A binder to this site on a YwqJ-like deaminase had to solve a mixed chemical problem: satisfy the backbone of an exposed strand, cover the largely hydrophobic sheet beside it, and accommodate a charged rim. All structures and binding effects described here were computed, not measured.

Target sequence: MAAPRMLPLTAGALLVNGTVHTHTSVRGDLAPNLHPVIRRFLDELPSGQRERFAGWCAEVVLLSDRLYEAEADGGSISPTQARSLLWGANVWVTRIREEGDPRDEEQQPPCRSCAALLDWLGVEGLA

Starting minibinder, 83 residues: RRRRRRRFSFDAARVLGELVPVRADGVPERYVTHHLRAALSLARHARGVAAAADLRLVQRDDYVELTAPDGAPIPVYPDDYRR

Structure prediction before any mutation:
Amino acid sequence: MAAPRMLPLTAGALLVNGTVHTHTSVRGDLAPNLHPVIRRFLDELPSGQRERFAGWCAEVVLLSDRLYEAEADGGSISPTQARSLLWGANVWVTRIREEGDPRDEEQQPPCRSCAALLDWLGVEGLA
Amino acid sequence: RRRRRRRFSFDAARVLGELVPVRADGVPERYVTHHLRAALSLARHARGVAAAADLRLVQRDDYVELTAPDGAPIPVYPDDYRR
């Protein structure tokens, strides 16, 4: 029997090319397998912009999954192709808390690292 | 080609048919609901909907469509259950 999953902190939605994808943030000790373009961008951020858990965010996993999906037929996605694929997409992230918590379902703005990634890819956070 | 996700939660049609939360292996009912609420919030804000028009969920075999009275349906795929 698998261990119970930890409560995710956020749920994200990404609108790209007329389709919405959703994903929760990752909790636990297993880091998501981020697409190399995303991973490299986050790893190369200046220390002032690098958050420790940026790779666990719902929006980052959503973006990574889109790039992997684009590689389904073979080939690899370059940074230029990633920007072209995602430019103009919209993202929304909401908090997950206990029922009755006033912060439950509030919009969660991106952390510094994720904000930099979104800006680089041309993905707009809605406010 | 058949999508892997149409059987997530082991009965996607039952999951999405009337906004009744579904219990997937290891996924609490509440978190499936959070997926749909995030998608609804996105759709409202991305469309710039000034009117409080209700968005409706329309179940399909392996995804959910968000439909506004004046717009084309938007398919929603919960990626957590992919791979």
């Amino acid at each position: 029997m698998a261990a119970p999953r930890m409560l995710p902190l956020t749920a994200g939605a990404l609108l790209v090319n007329g389709t919405v994808h959703t994903h929760t943030s990752v909790r636990g000790d297993l880091a998501p397998n981020l697409h190399p373009v995303i991973r490299r961008f986050l790893d190369e951020l200046p220390s002032g912009q690098r958050e420790r858990f940026a790779g666990w965010c719902a929006e980052v996993v959503l973006l990574s999954d889109r790039l992997y999906e684009a590689e389904a037929d073979g080939g690899s996605i370059s940074p230029t192709q990633a920007r072209s694929l995602l430019w103009g997409a919209n993202v929304w992230v909401t908090r997950i808390r206990e029922e009755g918590d006033p912060r439950d379902e509030e919009q969660q703005p991106p952390c510094r690292s994720c904000a930099a990634l979104l800006d680089w890819l041309g993905v707009e956070g809605l406010a | 080609r058949r999508r892997r996700r149409r059987r997530f939660s082991f009965d996607a049609a039952r999951v999405l048919g009337e906004l009744v939360p579904v219990r997937a292996d290891g996924v609490p009912e509440r978190y499936v609901t959070h997926h749909l609420r995030a998608a609804l919030s996105l759709a409202r804000h991305a469309r710039g909907v000034a009117a409080a028009a209700d968005l409706r969920l329309v179940q399909r075999d392996d995804y959910v469509e968000l439909t506004a009275p004046d717009g084309a349906p938007i398919p929603v795929y919960p990626d957590d259950y992919r791979r």

In the starting model, the first reference, the binder's third strand paired with the target backbone at Val20 and Thr22. Its second helix laid Leu42 across the sheet, while its Arg30 and Arg37 formed salt bridges with target Asp104 and Glu105.

For p.Ala38Val/p.Ala39Ile/p.Ala46Ser, the verdict was weaker predicted binding. All three helix alanines had sat near the target, with Ala38 against target Ala11. The variant could not be placed reliably, so crowding by the branched side chains was only a possible explanation.

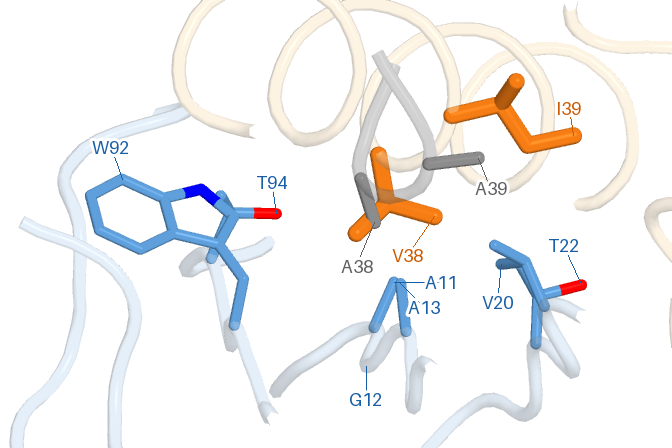
The p.Ala38Val/p.Ala39Ile substitutions, with old side chains gray, new ones orange, and target residues including Ala11, Val20 and Thr22 blue. Here and below, any dashes link polar atoms that lie close in one sampled model; a bond that most other predictions lack is treated as absent in the text.

Modeling suggested that p.His34Val/p.His35Ser/p.Asp79Tyr cost much of the affinity. The histidines had rested on target Ile96 and Thr22 through Thr24, and the aspartate had paired with target Arg66. No dependable complex emerged, perhaps because packing and a complementary charge were removed together.

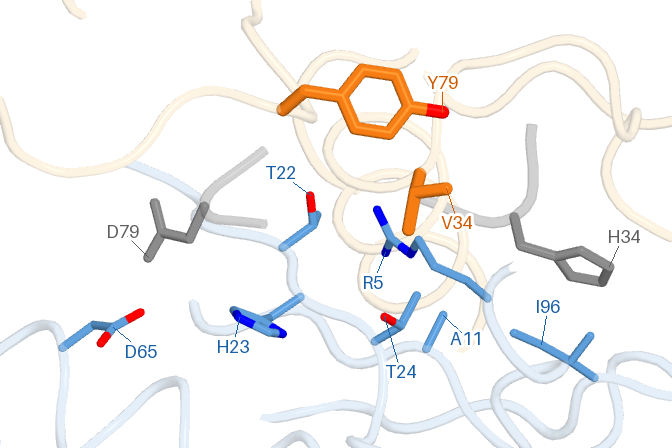
The p.His34Val/p.Asp79Tyr substitutions overlaid on the earlier pose, near target His23, Asp65 and Ile96.

The combination p.His45Phe/p.Ile74Leu/p.Pro75Val likely disfavored complex formation, and strongly. Binder His45 had contacted target Trp92 and Leu126, while the two strand residues covered target Val20 and Thr19. With both helix and strand altered and the new placement uncertain, no single cause could be identified.

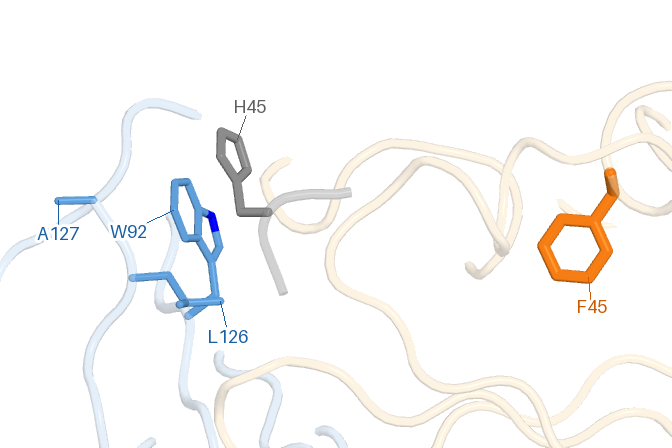
The p.His45Phe substitution superimposed on the earlier pose, beside target Trp92 and Leu126.

The binder bearing p.His35Ala/p.His45Phe/p.Arg82Leu was predicted to engage far less tightly than the reference. It gave up the side chains that hydrogen-bonded to target Thr22 and paired with target Glu69, but no trustworthy structure showed whether either loss mattered.

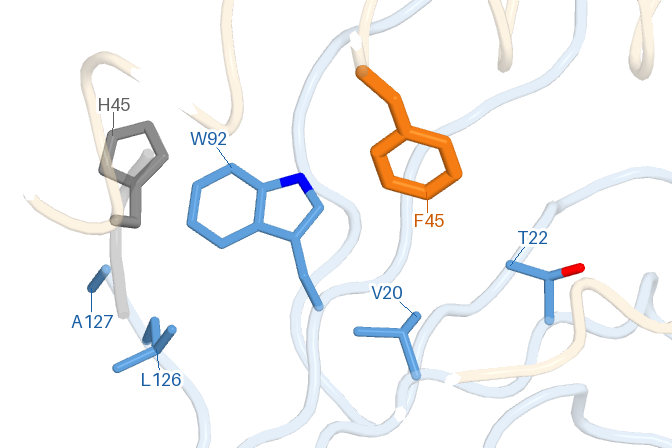
The p.His45Phe substitution on the earlier pose, with target Val20, Thr22, Trp92 and Leu126.

With p.Ser41Pro/p.His45Phe, computed binding worsened sharply. Both original residues had leaned on target Trp92. Proline lacks an amide hydrogen and can distort a helix, although the variant's position was too uncertain to test that explanation.

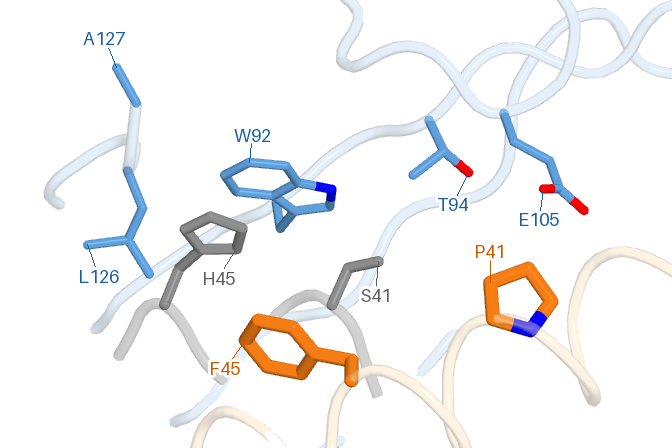
The p.Ser41Pro/p.His45Phe substitutions overlaid on the earlier pose, near target Trp92, Thr94 and Leu126.

Modeling suggested a large gain in affinity upon p.His35Ala/p.Pro78Leu, and this variant became the reference. Binder Ala35 still packed against target Thr22, without histidine's hydrogen bond, and Leu78, like the proline, only grazed that threonine. The binder shifted: its His34 gained contacts with target Asp104 and Glu105 and its Tyr31 reached target Leu9, while its Asp79 lost a backbone hydrogen bond to target Thr22. The smaller side chain may have allowed better seating, but neither substitution was tested alone.

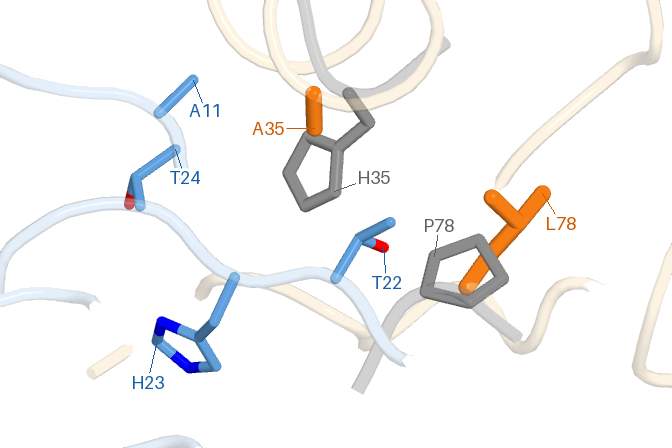
The p.His35Ala/p.Pro78Leu substitutions beside target Thr22, His23 and Thr24.

Introducing p.Leu36Ala/p.His45Phe/p.Pro73Ser likely made complex formation much less favorable. Of the replaced residues, only His45 had held a consistent contact, with target Leu126. No reliable arrangement was found, and the other two substitutions might have acted through the binder's own fold.

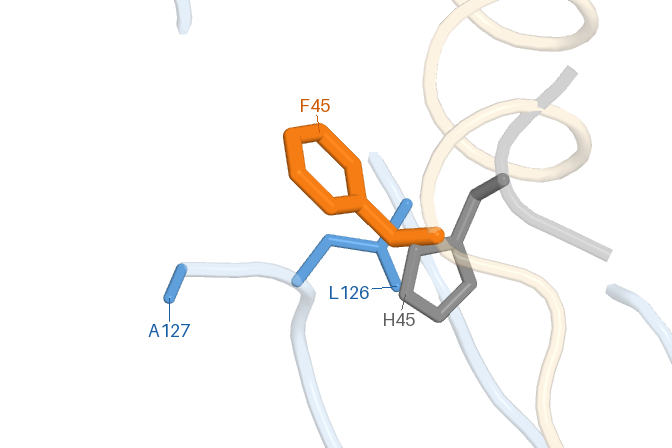
The p.His45Phe substitution near target Leu126 and Ala127.

The binder carrying p.Tyr31Gly/p.Ala46Gly/p.Arg82Glu was expected to hold less tightly than the reference. Its Tyr31 had covered target Leu9, Thr24, Arg27 and Ile96, a surface that glycine merely brushed, and its Glu82 found no lasting partner. Lost aromatic packing and two flexible glycines in a helix were plausible costs.

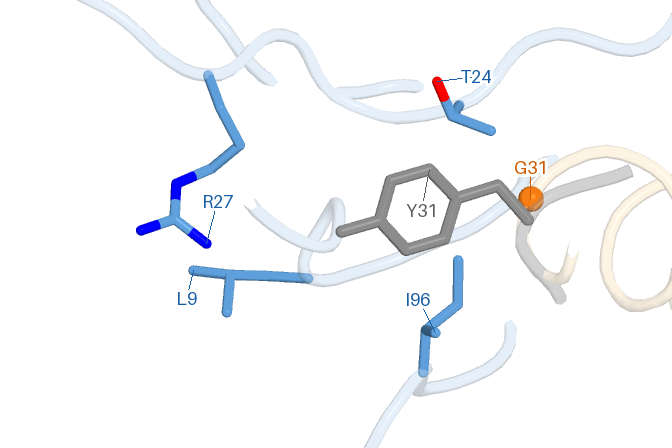
The p.Tyr31Gly substitution among target Leu9, Thr24, Arg27 and Ile96.

The computed verdict on p.His45Phe/p.Gln59Arg was much poorer binding. Phenylalanine kept the contact with target Leu126, and binder position 59 stayed unengaged. Elsewhere, binder Arg30 lost its packing on target Glu99 and binder Arg83 released target His23, but the local contacts did not explain so large a drop.

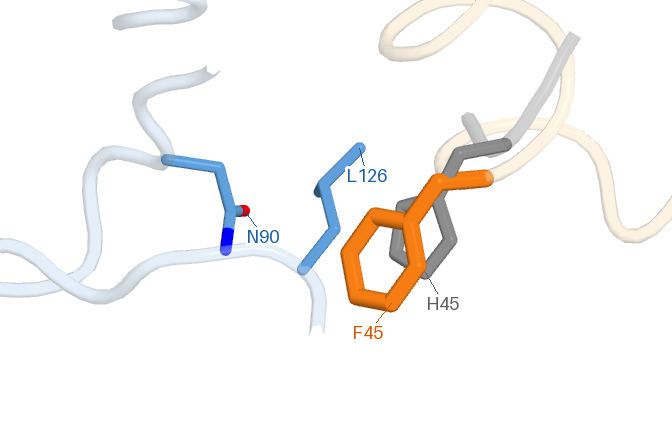
The p.His45Phe substitution beside target Asn90 and Leu126.

Modeling indicated a large loss of affinity upon p.His45Phe/p.Arg60Ala. Binder His45 had touched target Leu126, whereas binder Arg60 had no persistent partner. Without a credible bound structure, the cause remained open.

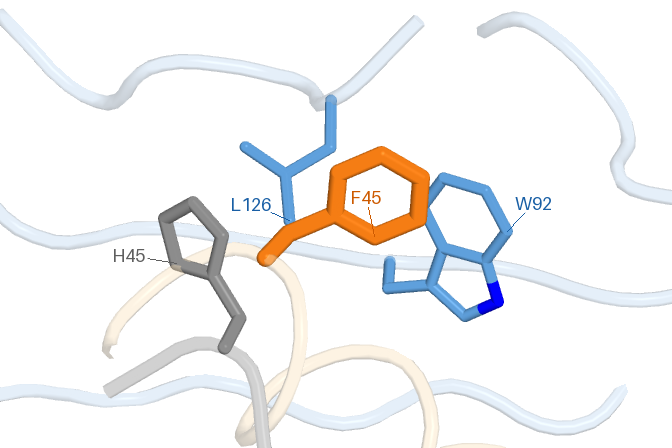
The p.His45Phe substitution with target Trp92 and Leu126.

The pair p.Arg4Ala/p.His45Phe likely disfavored association. Binder position 4 lay outside the interface, and phenylalanine reached target Asn90 as well as Leu126. That extra packing may have been offset by losses elsewhere, including binder Tyr81 against target Thr22 and a hydrogen bond from binder Arg83 to target His23.

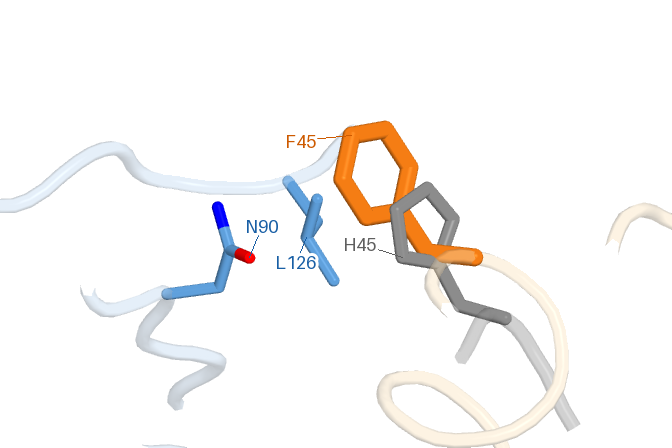
The p.His45Phe substitution next to target Asn90 and Leu126.

With p.Ala39Ile/p.His45Tyr/p.Val76Ile, the binder was predicted to engage much more weakly than the reference. Its Val76 had rested on target Val20, with its Ala39 close by. All three substitutions added bulk, so crowding was plausible, though no convincing complex was obtained.

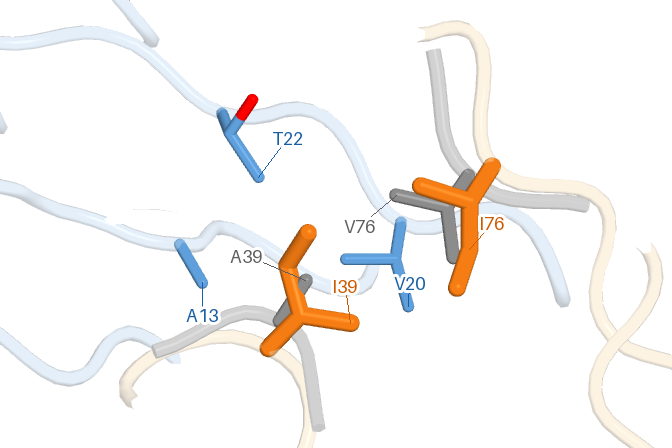
The p.Ala39Ile/p.Val76Ile substitutions around target Ala13, Val20 and Thr22.

For p.Arg30Glu/p.Tyr31Trp, predicted binding worsened. Binder Arg30 had hydrogen-bonded to the backbone of target Arg97 and paired with target Asp104. Glutamate did neither, consistent with a poor match to this acidic loop. Tryptophan, despite its size, kept only target Thr24 among the tyrosine's four partners.

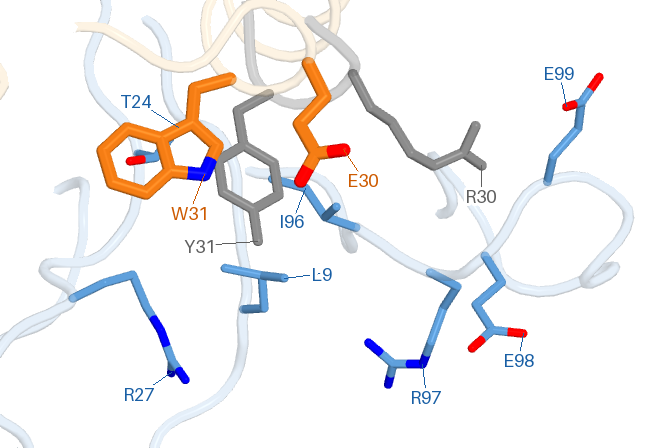
The p.Arg30Glu/p.Tyr31Trp substitutions near target Thr24, Ile96, Arg97 and Glu99.

Modeling suggested that affinity fell steeply upon p.His34Met/p.Ala38Trp/p.Tyr81Leu. Binder His34 and Tyr81 had hydrogen-bonded to target Asp104 and Thr22, respectively. Their replacements were nonpolar, and tryptophan may have been too large for the alanine's space, but the variant's placement was unresolved.

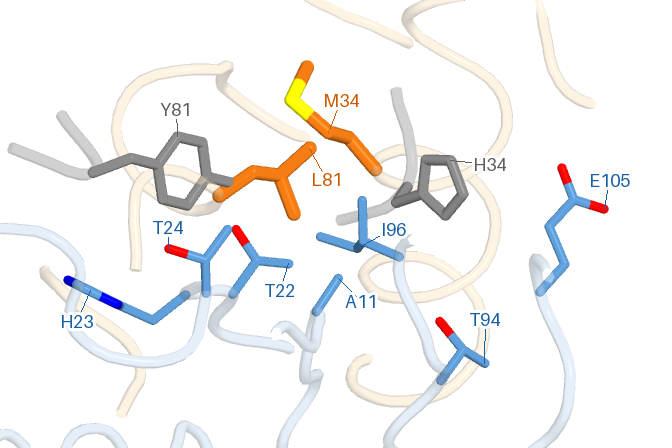
The p.His34Met/p.Tyr81Leu substitutions on the earlier pose, with target Thr22, His23, Ile96 and Glu105.

The set p.Arg37Tyr/p.Leu42Met/p.Ile74Val likely hindered complex formation. Tyrosine lay against target Thr94 and Glu105 but could not replace the salt bridge. Methionine stayed on the hydrophobic patch while losing target Leu14, Val91 and Leu126, and valine remained peripheral. Either the lost charge or the reduced coverage could have contributed.

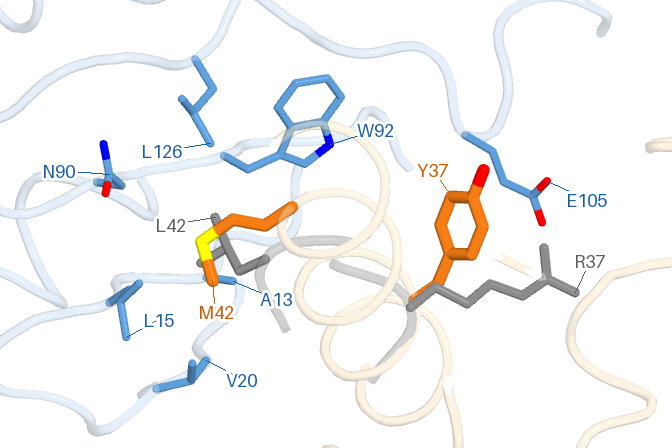
The p.Arg37Tyr/p.Leu42Met substitutions with target Leu15, Trp92 and Glu105.

The binder bearing p.Arg30His/p.Arg37Leu/p.Leu42Asp was expected to bind far more loosely than the reference. It lost the arginines that paired with target Asp104 and Glu105 and put a carboxylate where leucine had covered the sheet. Burying that charge would probably be costly, although no well-defined complex showed it.

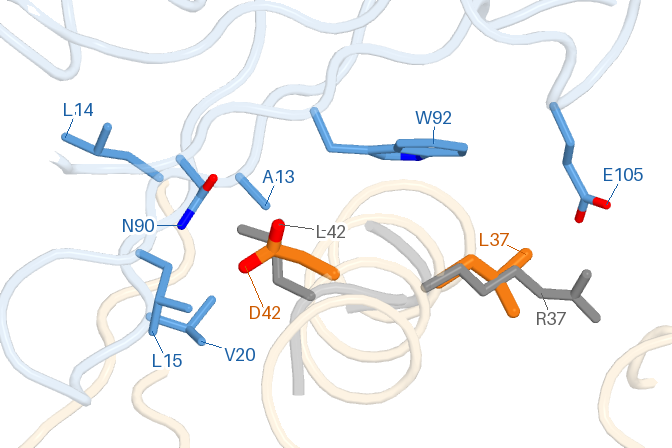
The p.Arg37Leu/p.Leu42Asp substitutions near target Ala13, Leu15, Trp92 and Glu105.

For p.Ser41Pro/p.His45Phe/p.Arg47Leu, predicted binding improved, and the variant became the reference. Proline kept serine's contact with target Trp92, phenylalanine added target Asn90 to Leu126, and leucine made no stable contact. Binder Ala38 and Ala46 settled onto target Ala11 and Leu15, and binder Asp79 regained its backbone bond to target Thr22. The same proline and phenylalanine had fared very poorly in the starting design, so their effect apparently depended on Leu47, the inherited Ala35 and Leu78, or some combination.

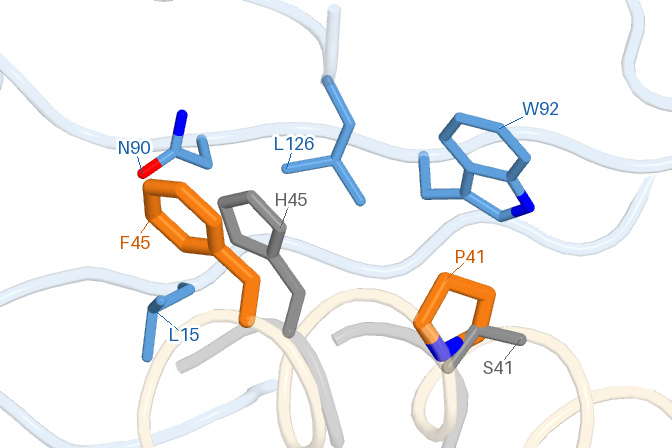
The p.Ser41Pro/p.His45Phe substitutions beside target Leu15, Asn90, Trp92 and Leu126.

The best design overall thus carried p.His35Ala/p.Ser41Pro/p.His45Phe/p.Arg47Leu/p.Pro78Leu. Its interface was modeled with confidence, and its predicted binding was far better than that of the starting design.

Final sequence: RRRRRRRFSFDAARVLGELVPVRADGVPERYVTHALRAALPLARFALGVAAAADLRLVQRDDYVELTAPDGAPIPVYLDDYRR

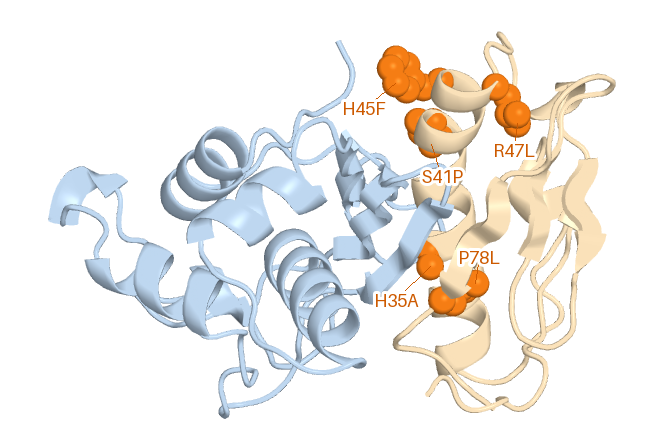
The final complex, with the target pale blue, the binder pale orange, and side chains differing from the start as orange spheres.

The predictions favored a binder that paired its backbone at positions 75, 77 and 79 with target Val20 and Thr22 and centered Leu42 on the patch around target Leu15 and Trp92. Alanines at binder positions 35, 38, 39 and 46 seemed to let the helix lie close. Toward the rim, the favored binder had Tyr31 and His34 against target Ile96, Arg30 at the backbone of target Arg97, and Arg37 and Asp79 opposite target Glu105 and Arg66.

Variants that enlarged those alanines, removed the interface arginines or replaced Leu42 were predicted to bind worse, though always alongside other substitutions. Phenylalanine at binder position 45 accompanied a loss in every setting but one, so the predictions supported it, and Pro41, only in the full combination with Ala35, Leu47 and Leu78.